Mutating a nanobody against a Thiolapillus GGDEF domain-containing protein

The surface covered by this nanobody was made of helices, strands and connecting loops, with nonpolar side chains lying among acidic and basic ones. It belonged to a GGDEF domain-containing protein from Thiolapillus sp., and the sequence used may be just one domain of that protein.

Target sequence: LWRKARRESSHFRHLSQTDPLTGLYNHAYCYSLAEEEFHRCMRRKQPFVVVVADIDWFKRVNDTYGHAAGDKVLQAIAGVLQKHLGKVGIAGRTGGEEFTCFLPETDLETAIAIVRNCRNDIQPVIDFGKKIGVTLSYGLAVSHGEYKALDILVREADEALYEAKNQGRNQIITHNDVNIRKKA

Starting nanobody: QVQLVESGGGLVQAGGSLRLSCAASGFTLYNYYAGWYRQAPGKEREFVAAIYGSEGITYYADSVKGRFTISRDNAKNTVYLQMNSLKPEDTAVYYCAVKRKDPGRPVEFRRYWGQGTQVTVSS

Co-folded model of the target and the binder:
Amino acid sequence: LWRKARRESSHFRHLSQTDPLTGLYNHAYCYSLAEEEFHRCMRRKQPFVVVVADIDWFKRVNDTYGHAAGDKVLQAIAGVLQKHLGKVGIAGRTGGEEFTCFLPETDLETAIAIVRNCRNDIQPVIDFGKKIGVTLSYGLAVSHGEYKALDILVREADEALYEAKNQGRNQIITHNDVNIRKKA
Amino acid sequence: QVQLVESGGGLVQAGGSLRLSCAASGFTLYNYYAGWYRQAPGKEREFVAAIYGSEGITYYADSVKGRFTISRDNAKNTVYLQMNSLKPEDTAVYYCAVKRKDPGRPVEFRRYWGQGTQVTVSS
């Protein structure tokens, strides 16, 4: 009875913590973990990076190949993000086609190098013999303690992501890099 | 107690090579992030290269790509930075860093630093 109750509690915790399609953290749990690590980083004056990524033209994938193919694309993307980001940070699916990753104690240059490898590691998804090529757009922001709330840093990463989409998609834009260059 | 000891620094002429080593004790490097950073006089510490995961995935700063190679020897619990085609602007104190996830916590990625080793590249 005790072992059965423990397994059932662990199973429900997993479902409340992870996205069932991709196995990444779900939106709520991802942000809960990120809030804790963000405050630790700010107290210790350590860098903290937010990466927001969105699948380019994902509606077109669903419309052309069907939702089952779209689900395979989501799973493949999540696998690449987990491989590169999930061991050095917190990776979650935070929207239908949106992923958010939080990198505690990580400087911007390191985060950019990791995200470039994610971008290069994304391969076409094979569905019924067809190759489905996909790309993501990425927005990054970093803080060393100059922000008091995580939602501000996430907003900056979202603004960078929006700019990546407006500039033609399939690219990596950082909020802080643009600001640093303009101030030089 | 996590401890990192860098070695292999020194004085070298431009175009030369050096190999840095970072020996870890107090934990096993296997499956964890390990990286090299550098700090030149009057500048902020900057990322150079990293290796992580059981697959040994590597990452490089643009300024060193093609010239530097990071590698890991799990049997010796050591991370290496092979530096070729050295330039005077590579002159810096080089630091080894690792990130560790504490057992029993879902996330906690504290970075640990070594003492640094001086690399000086003369023209």

All structures and binding outcomes here were computed predictions, not measurements. Residues are numbered sequentially along each chain, without an antibody numbering scheme. Each trial mutated the best design so far, called the parent, and was judged against it.

Trial 1. For the Y33I variant, the predicted strength of binding shrank. In the parent, this CDR1 tyrosine lay against the target's V88 and T110. With isoleucine the complex could not be modelled reliably, so there were no new contacts to read. Isoleucine is nonpolar, but it branches next to the backbone and may have been the wrong shape for that spot. The parent was kept.

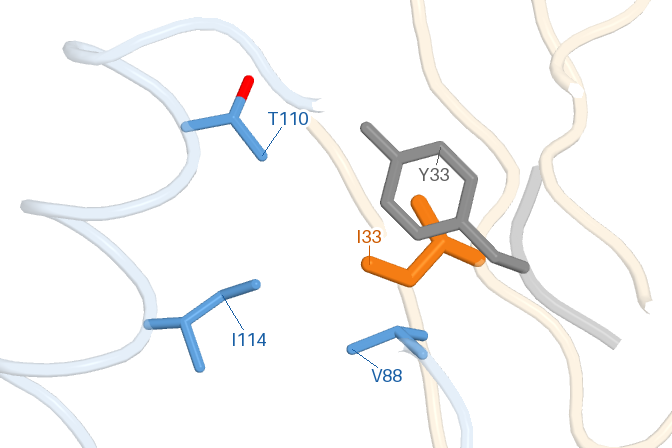
Y33I beside target V88, T110 and I114, with the old side chain in gray, the new one in orange and target residues in blue. Throughout, dashed lines are the polar contacts of just the one model drawn; the discussion ignores those that don't recur across predictions.

Trial 2. Against the parent, R111K likely lost on predicted binding. This CDR3 arginine formed a salt bridge with target D107 and rested against target E105, with hydrogen bonds involving both backbones. The lysine variant had no dependable placement on the target. Since lysine keeps the positive charge, arginine's longer reach and flat, hydrogen-bonding tip probably mattered on this acidic loop. R111 stayed.

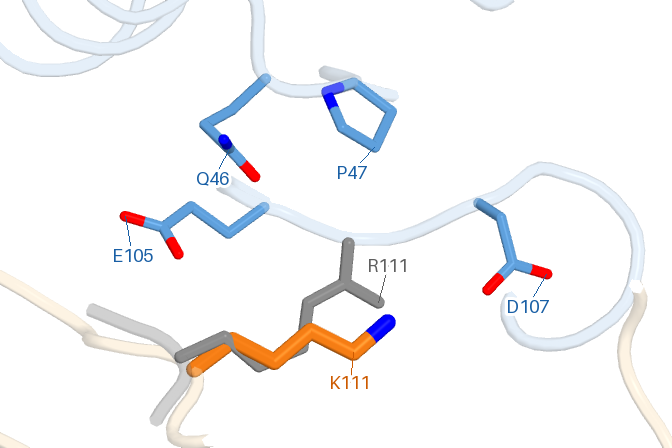
R111K with target Q46, P47, E105 and D107.

Trial 3. Against the parent, the variant combining P106G and F109W won on predicted affinity. Both positions were in CDR3. The proline had touched target L33, whereas glycine made no lasting contact. Tryptophan kept the phenylalanine's contacts with target V88, G89 and P104, reached K87 as well, and hydrogen-bonded to E37 through its backbone.

Elsewhere, binder Y52 gained hydrogen bonds to target H84 and N117, while binder Y59 lost its bond to H84. Target V88 exchanged contact with Y52 for contact with binder K99, and binder F47 left target T110. The larger ring may have covered its patch better, or glycine may have relaxed the loop, but the trial could not separate these effects. Both mutations entered the parent.

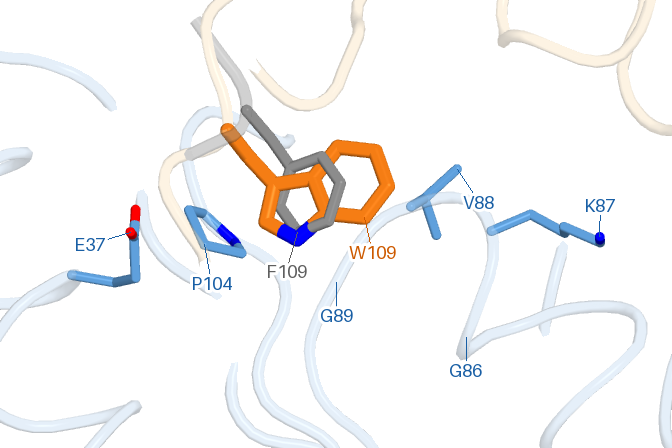
F109W with target E37, G86, K87, V88, G89 and P104.

Trial 4. The paired K99L and E108R mutations seemed to hurt predicted binding badly. In CDR3, K99 had lain along target V88 and E105, hydrogen-bonding to T106 and to the backbone of V88 and P104. Binder E108 had a salt bridge with target R40 and a backbone hydrogen bond to E37. The variant gave no trustworthy complex. Leucine cannot replace lysine's side-chain hydrogen bonds, and arginine reversed the charge facing R40, so either could have been responsible. Neither was kept.

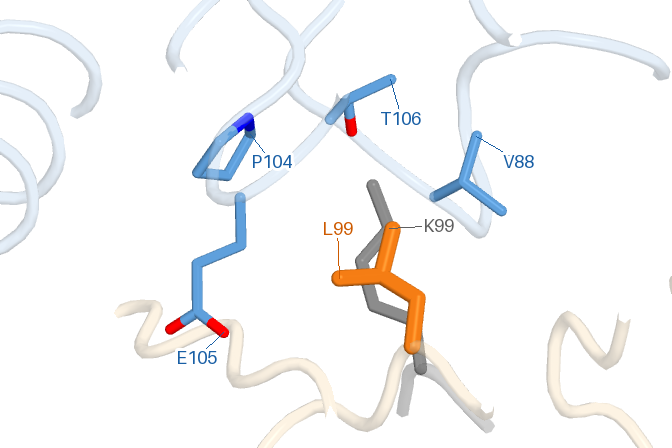
K99L with target V88, P104, E105 and T106.

Trial 5. R110N on the binder sent predicted binding far below the parent's. This CDR3 arginine had only grazed target E105, yet with asparagine the nanobody could not be placed with any certainty. So faint a contact did not explain the loss. Arginine may have supported the loop's shape or the binder's overall charge, and it was retained.

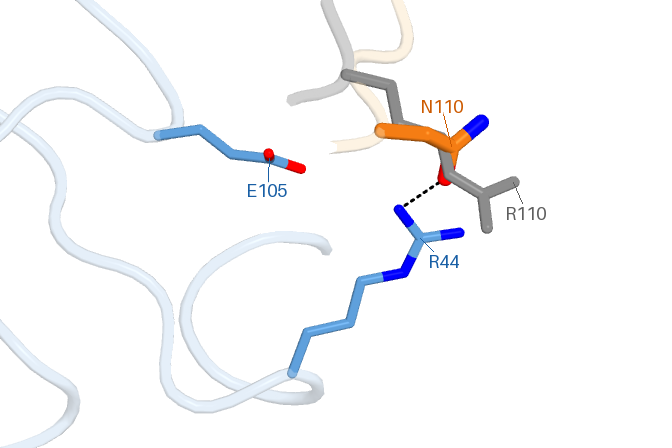
R110N with target R44 and E105.

Trial 6. For Y59W, the computed call was much worse. The CDR2 tyrosine had rested on A113 in a target helix, and the tryptophan variant yielded no reliable binding arrangement. A small alanine leaves a shallow space on a helix face, and the fused rings may have been too wide for it. The parent was unchanged.

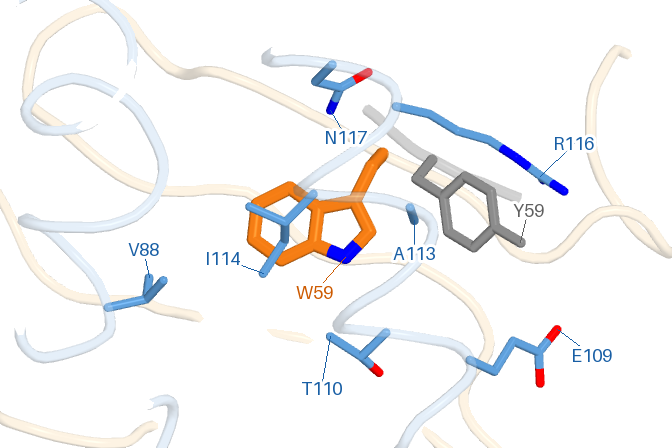
Y59W with target V88, E109, T110, A113, I114, R116 and N117.

Trial 7. For the variant with Y52K and Y59H, the predicted strength of binding fell steeply. In CDR2, Y52 had hydrogen-bonded to target H84 and N117 while leaning on H84 and I114, and Y59 had covered A113. No credible complex emerged. Both replacements put more polar groups against partly nonpolar helix surfaces, a plausible cost, though neither was tested alone. Both were discarded.

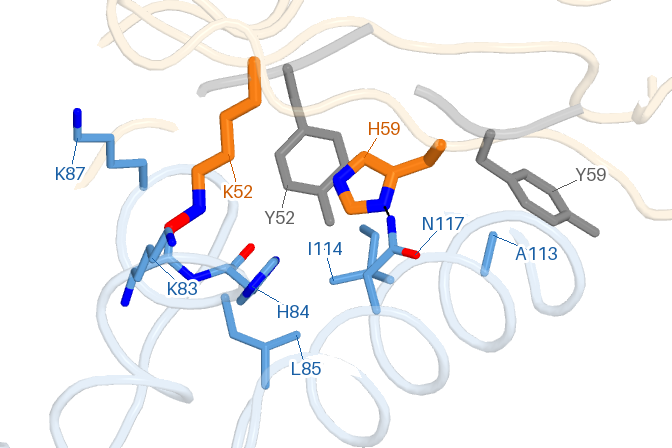
Y52K and Y59H with target K83, H84, L85, K87, A113, I114 and N117.

Trial 8. Against the parent, Y59F together with K99V likely lost heavily on predicted binding. The variant's position on the target was uncertain. Phenylalanine removed only a hydroxyl from the binder ring over target A113. Valine was the more drastic change, lacking both lysine's length and the amino group suited to bonding with target V88, P104 and T106. That made K99V the likelier culprit, though this trial alone could not show it. The pair was dropped.

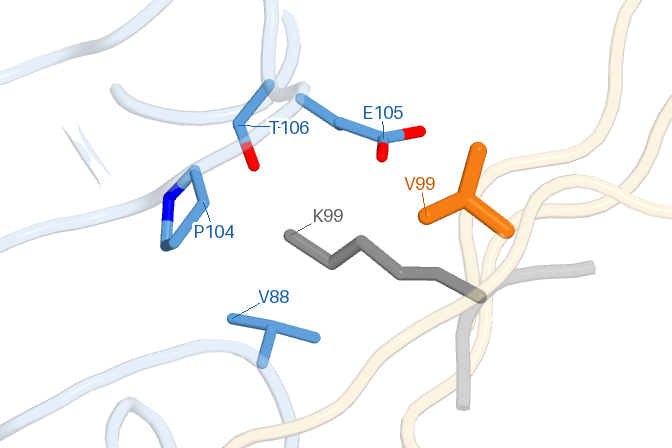
K99V with target V88, P104, E105 and T106.

Trial 9. Against the parent, the E55Q variant lost by a wide margin on predicted affinity. This CDR2 glutamate had formed a salt bridge with target K83, and the glutamine variant could not be positioned reliably. The two side chains are nearly the same size, which pointed to the negative charge as the useful feature. E55 remained.

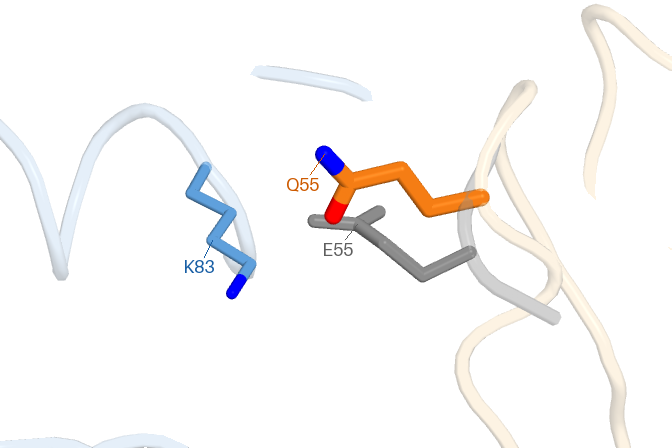
E55Q with target K83.

Trial 10. Making E108R and W109V together seemed to hurt modelled binding severely. In the parent, binder E108 paired with target R40, and binder W109 spread across target K87, V88, G89 and P104. The variant produced no dependable complex. Valine was probably too small to cover that patch, but the accompanying charge reversal left the cause unsettled. Neither mutation was carried forward.

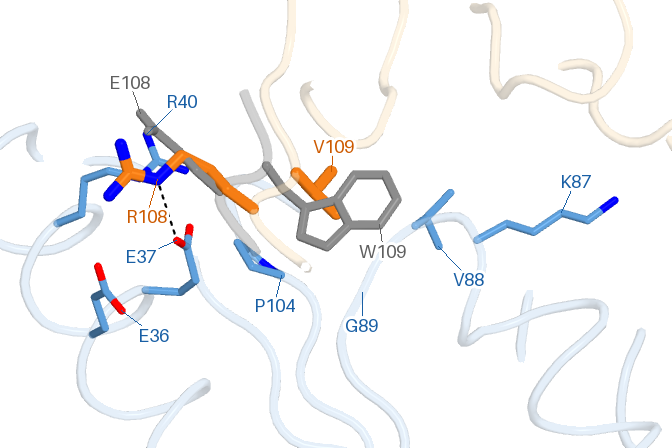
W109V and E108R with target E36, E37, R40, K87, V88, G89 and P104.

Trial 11. N31F on the binder brought predicted binding sharply down from the parent's. The CDR1 asparagine had only brushed target K87, and no firm placement was found for the variant. That slight contact explained little, although a bulky nonpolar ring may have fitted poorly beside the lysine's charged tip. Asparagine was kept.

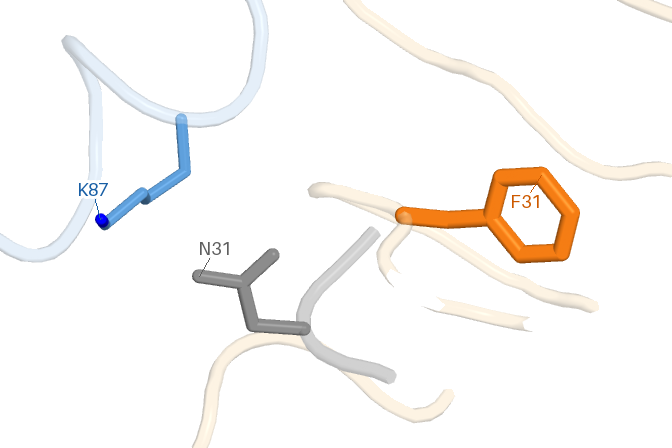
N31F near target K87, with the variant laid onto the earlier design's pose.

Trial 12. For Y59F alone, the computed call was better. Where the binder's tyrosine had contacted only target A113, phenylalanine lay against T110, A113 and I114. The gain came despite losing the hydrogen bond from binder Y37 to target D107 and the contact between binder K99 and target E105.

Tyrosine's hydroxyl had lacked a target partner since trial 3, so removing it may have let the ring settle on this largely nonpolar face. The result also implicated K99V in trial 8, which had started from the same parent. Y59F was carried forward.

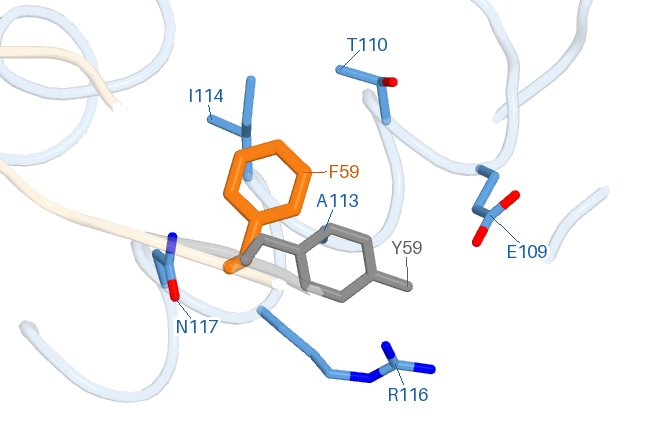
Y59F with target E109, T110, A113, I114, R116 and N117.

Trial 13. For the E108R variant, the predicted strength of binding grew. In this parent, binder E108 no longer showed a salt bridge with target R40, only a backbone hydrogen bond to E37. Arginine made just glancing contact with target E36, E37 and R40. Elsewhere, binder N31 gained a hydrogen bond to target K87, and binder W109 gained one to the backbone of target G89.

The benefit may therefore have been indirect, or may have come from general attraction to the nearby glutamates. It shifted suspicion in trials 4 and 10 toward K99L and W109V, although the parent had changed since then. E108R joined the parent.

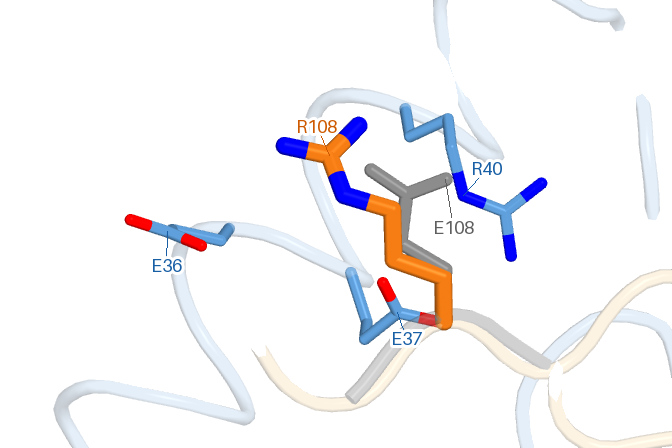
E108R with target E36, E37 and R40.

Trial 14. The combination of W109D and R111F seemed to do great harm to predicted binding, leaving no believable complex. Aspartate put a small, charged group where the binder's tryptophan had covered target K87, V88, G89 and P104. Phenylalanine removed the charge that had paired with target D107. Both looked chemically mismatched, and their shares of the loss could not be separated. The parent stood.

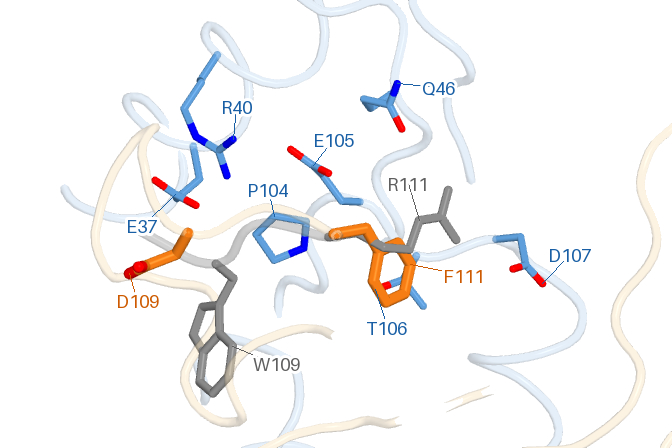
W109D and R111F with target E37, R40, Q46, P104, E105, T106 and D107, the variant laid onto the earlier design's pose.

Trial 15. Against the parent, W109V likely lost a great deal on predicted binding. Valine kept the backbone hydrogen bonds to target E37 and R40 and still touched V88. It gave up the tryptophan's contacts with K87, G89 and P104, including the hydrogen bond to G89's backbone.

Binder N31 and Y52 also lost interactions with target K87. New contacts from binder K101 to target G86 and K87, and from binder Y37 to target D107, did not compensate. With the backbone bonds intact, the loss suggested that the broad side chain itself was needed. W109 stayed.

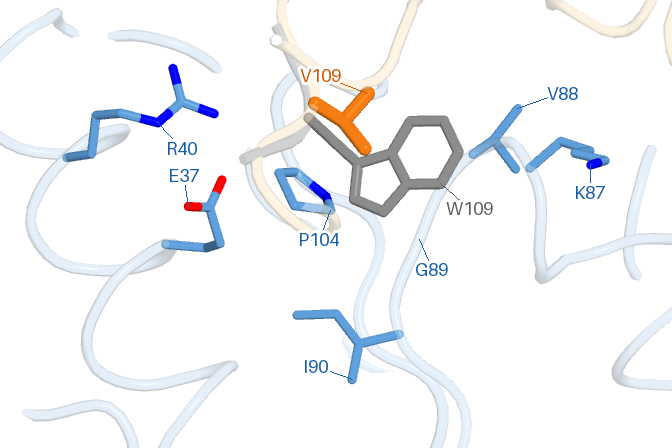
W109V with target E37, R40, K87, V88, G89, I90 and P104.

Trial 16. Against the parent, the variant with F59Y and R110N lost heavily on predicted affinity. The restored tyrosine touched target A113 but no longer T110 or I114, and binder W109 lost its hydrogen bond to target G89. Asparagine looked locally attractive, replacing a like-charge approach to target R44 with hydrogen bonds to R40 and R44. Those bonds did not rescue the design, and blame could not be divided between the mutations. Both were set aside.

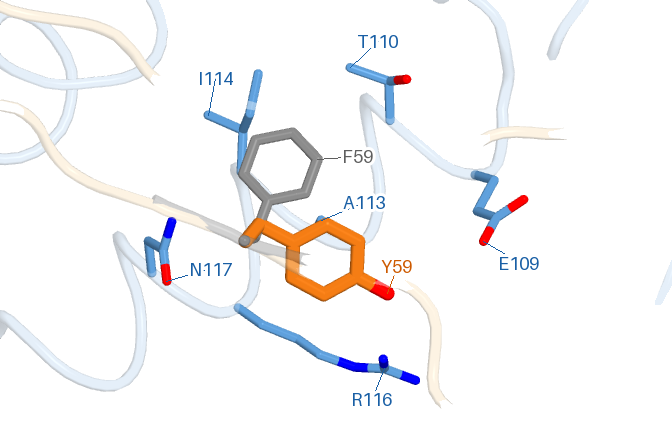
F59Y with target E109, T110, A113, I114, R116 and N117.

Trial 17. F59Y alone on the binder put predicted binding far below the parent's. This time tyrosine kept the ring's contacts with target T110, A113 and I114. Binder Y37 even gained a hydrogen bond to T110, and binder I57 met target K83 and H84. The contacts thus did not explain the drop. One possibility, consistent with trial 12, was the cost of shielding a hydroxyl from water without giving it a partner. F59 was retained.

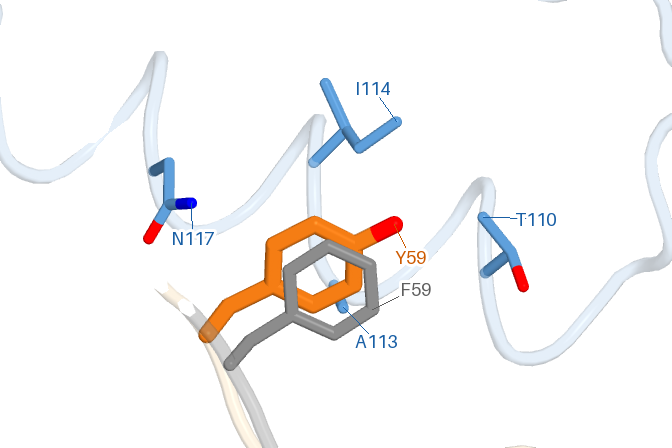
F59Y with target T110, A113, I114 and N117.

Trial 18. For Y33L, the computed call was about the same as the parent. Leucine kept the tyrosine's contact with target V88 but lost T110. Binder Y37 gained hydrogen bonds to target D107 and T110, while binder N31 and Y52 lost interactions with target K87, so the changes may have balanced. An aromatic ring seemed dispensable here. Leucine branches farther from the backbone than isoleucine, which might explain the contrast with trial 1, though the parents differed. With no clear gain, Y33 was kept.

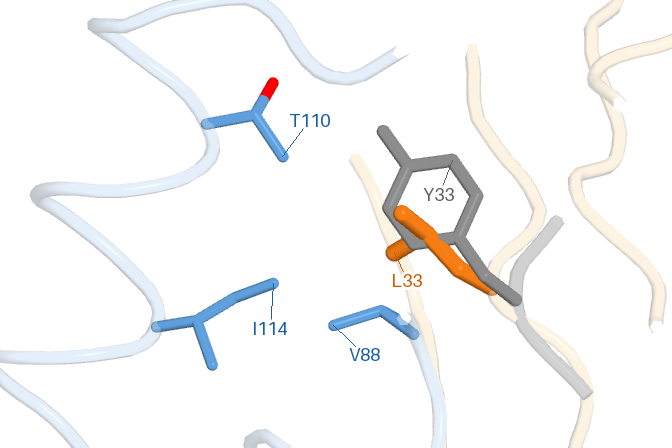
Y33L with target V88, T110 and I114.

The best design overall was the one from trial 13, carrying Y59F, P106G, E108R and F109W. Its predicted binding was far better than the starting nanobody's, and its interface was modelled with confidence.

Final nanobody: QVQLVESGGGLVQAGGSLRLSCAASGFTLYNYYAGWYRQAPGKEREFVAAIYGSEGITFYADSVKGRFTISRDNAKNTVYLQMNSLKPEDTAVYYCAVKRKDPGRGVRWRRYWGQGTQVTVSS

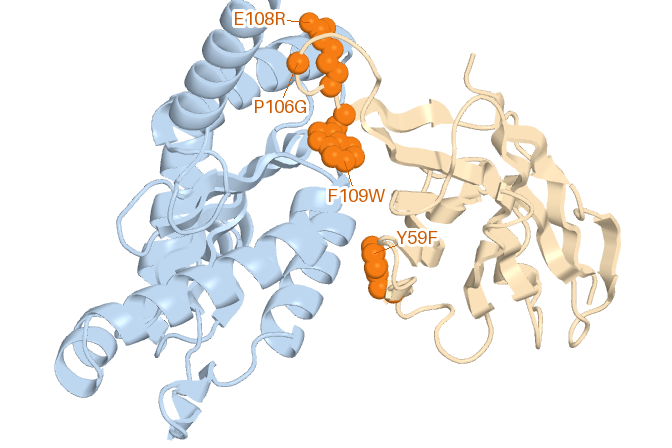
The whole final complex, with the target in pale blue, the binder in pale orange and the side chains that differ from the start as orange spheres.

On this target, the predictions favored well-fitted aromatic rings in the binder. Tryptophan suited position 109, covering target K87, V88, G89 and P104, although it was introduced together with G106. Phenylalanine suited position 59, over target T110, A113 and I114. Binder Y52 combined ring contact with hydrogen bonds to target H84 and N117, while position 33 accepted tyrosine or leucine against target V88.

Around those rings, the predictions favored specific polar side chains: R111 for target E105 and D107, E55 near target K83, and N31 beside target K87. Binder K99 also appeared important for bonding to target V88, P104 and T106, though it was never mutated alone. Arginine was preferred at binder positions 108 and 110 despite little direct contact.

The predictions argued against shrinking binder position 109, adding a hydroxyl or a larger ring at 59, or placing isoleucine at 33 or phenylalanine at 31. Even the conservative swaps R111K and E55Q were disfavored, so this surface appeared to ask for the right shape and the right charge together.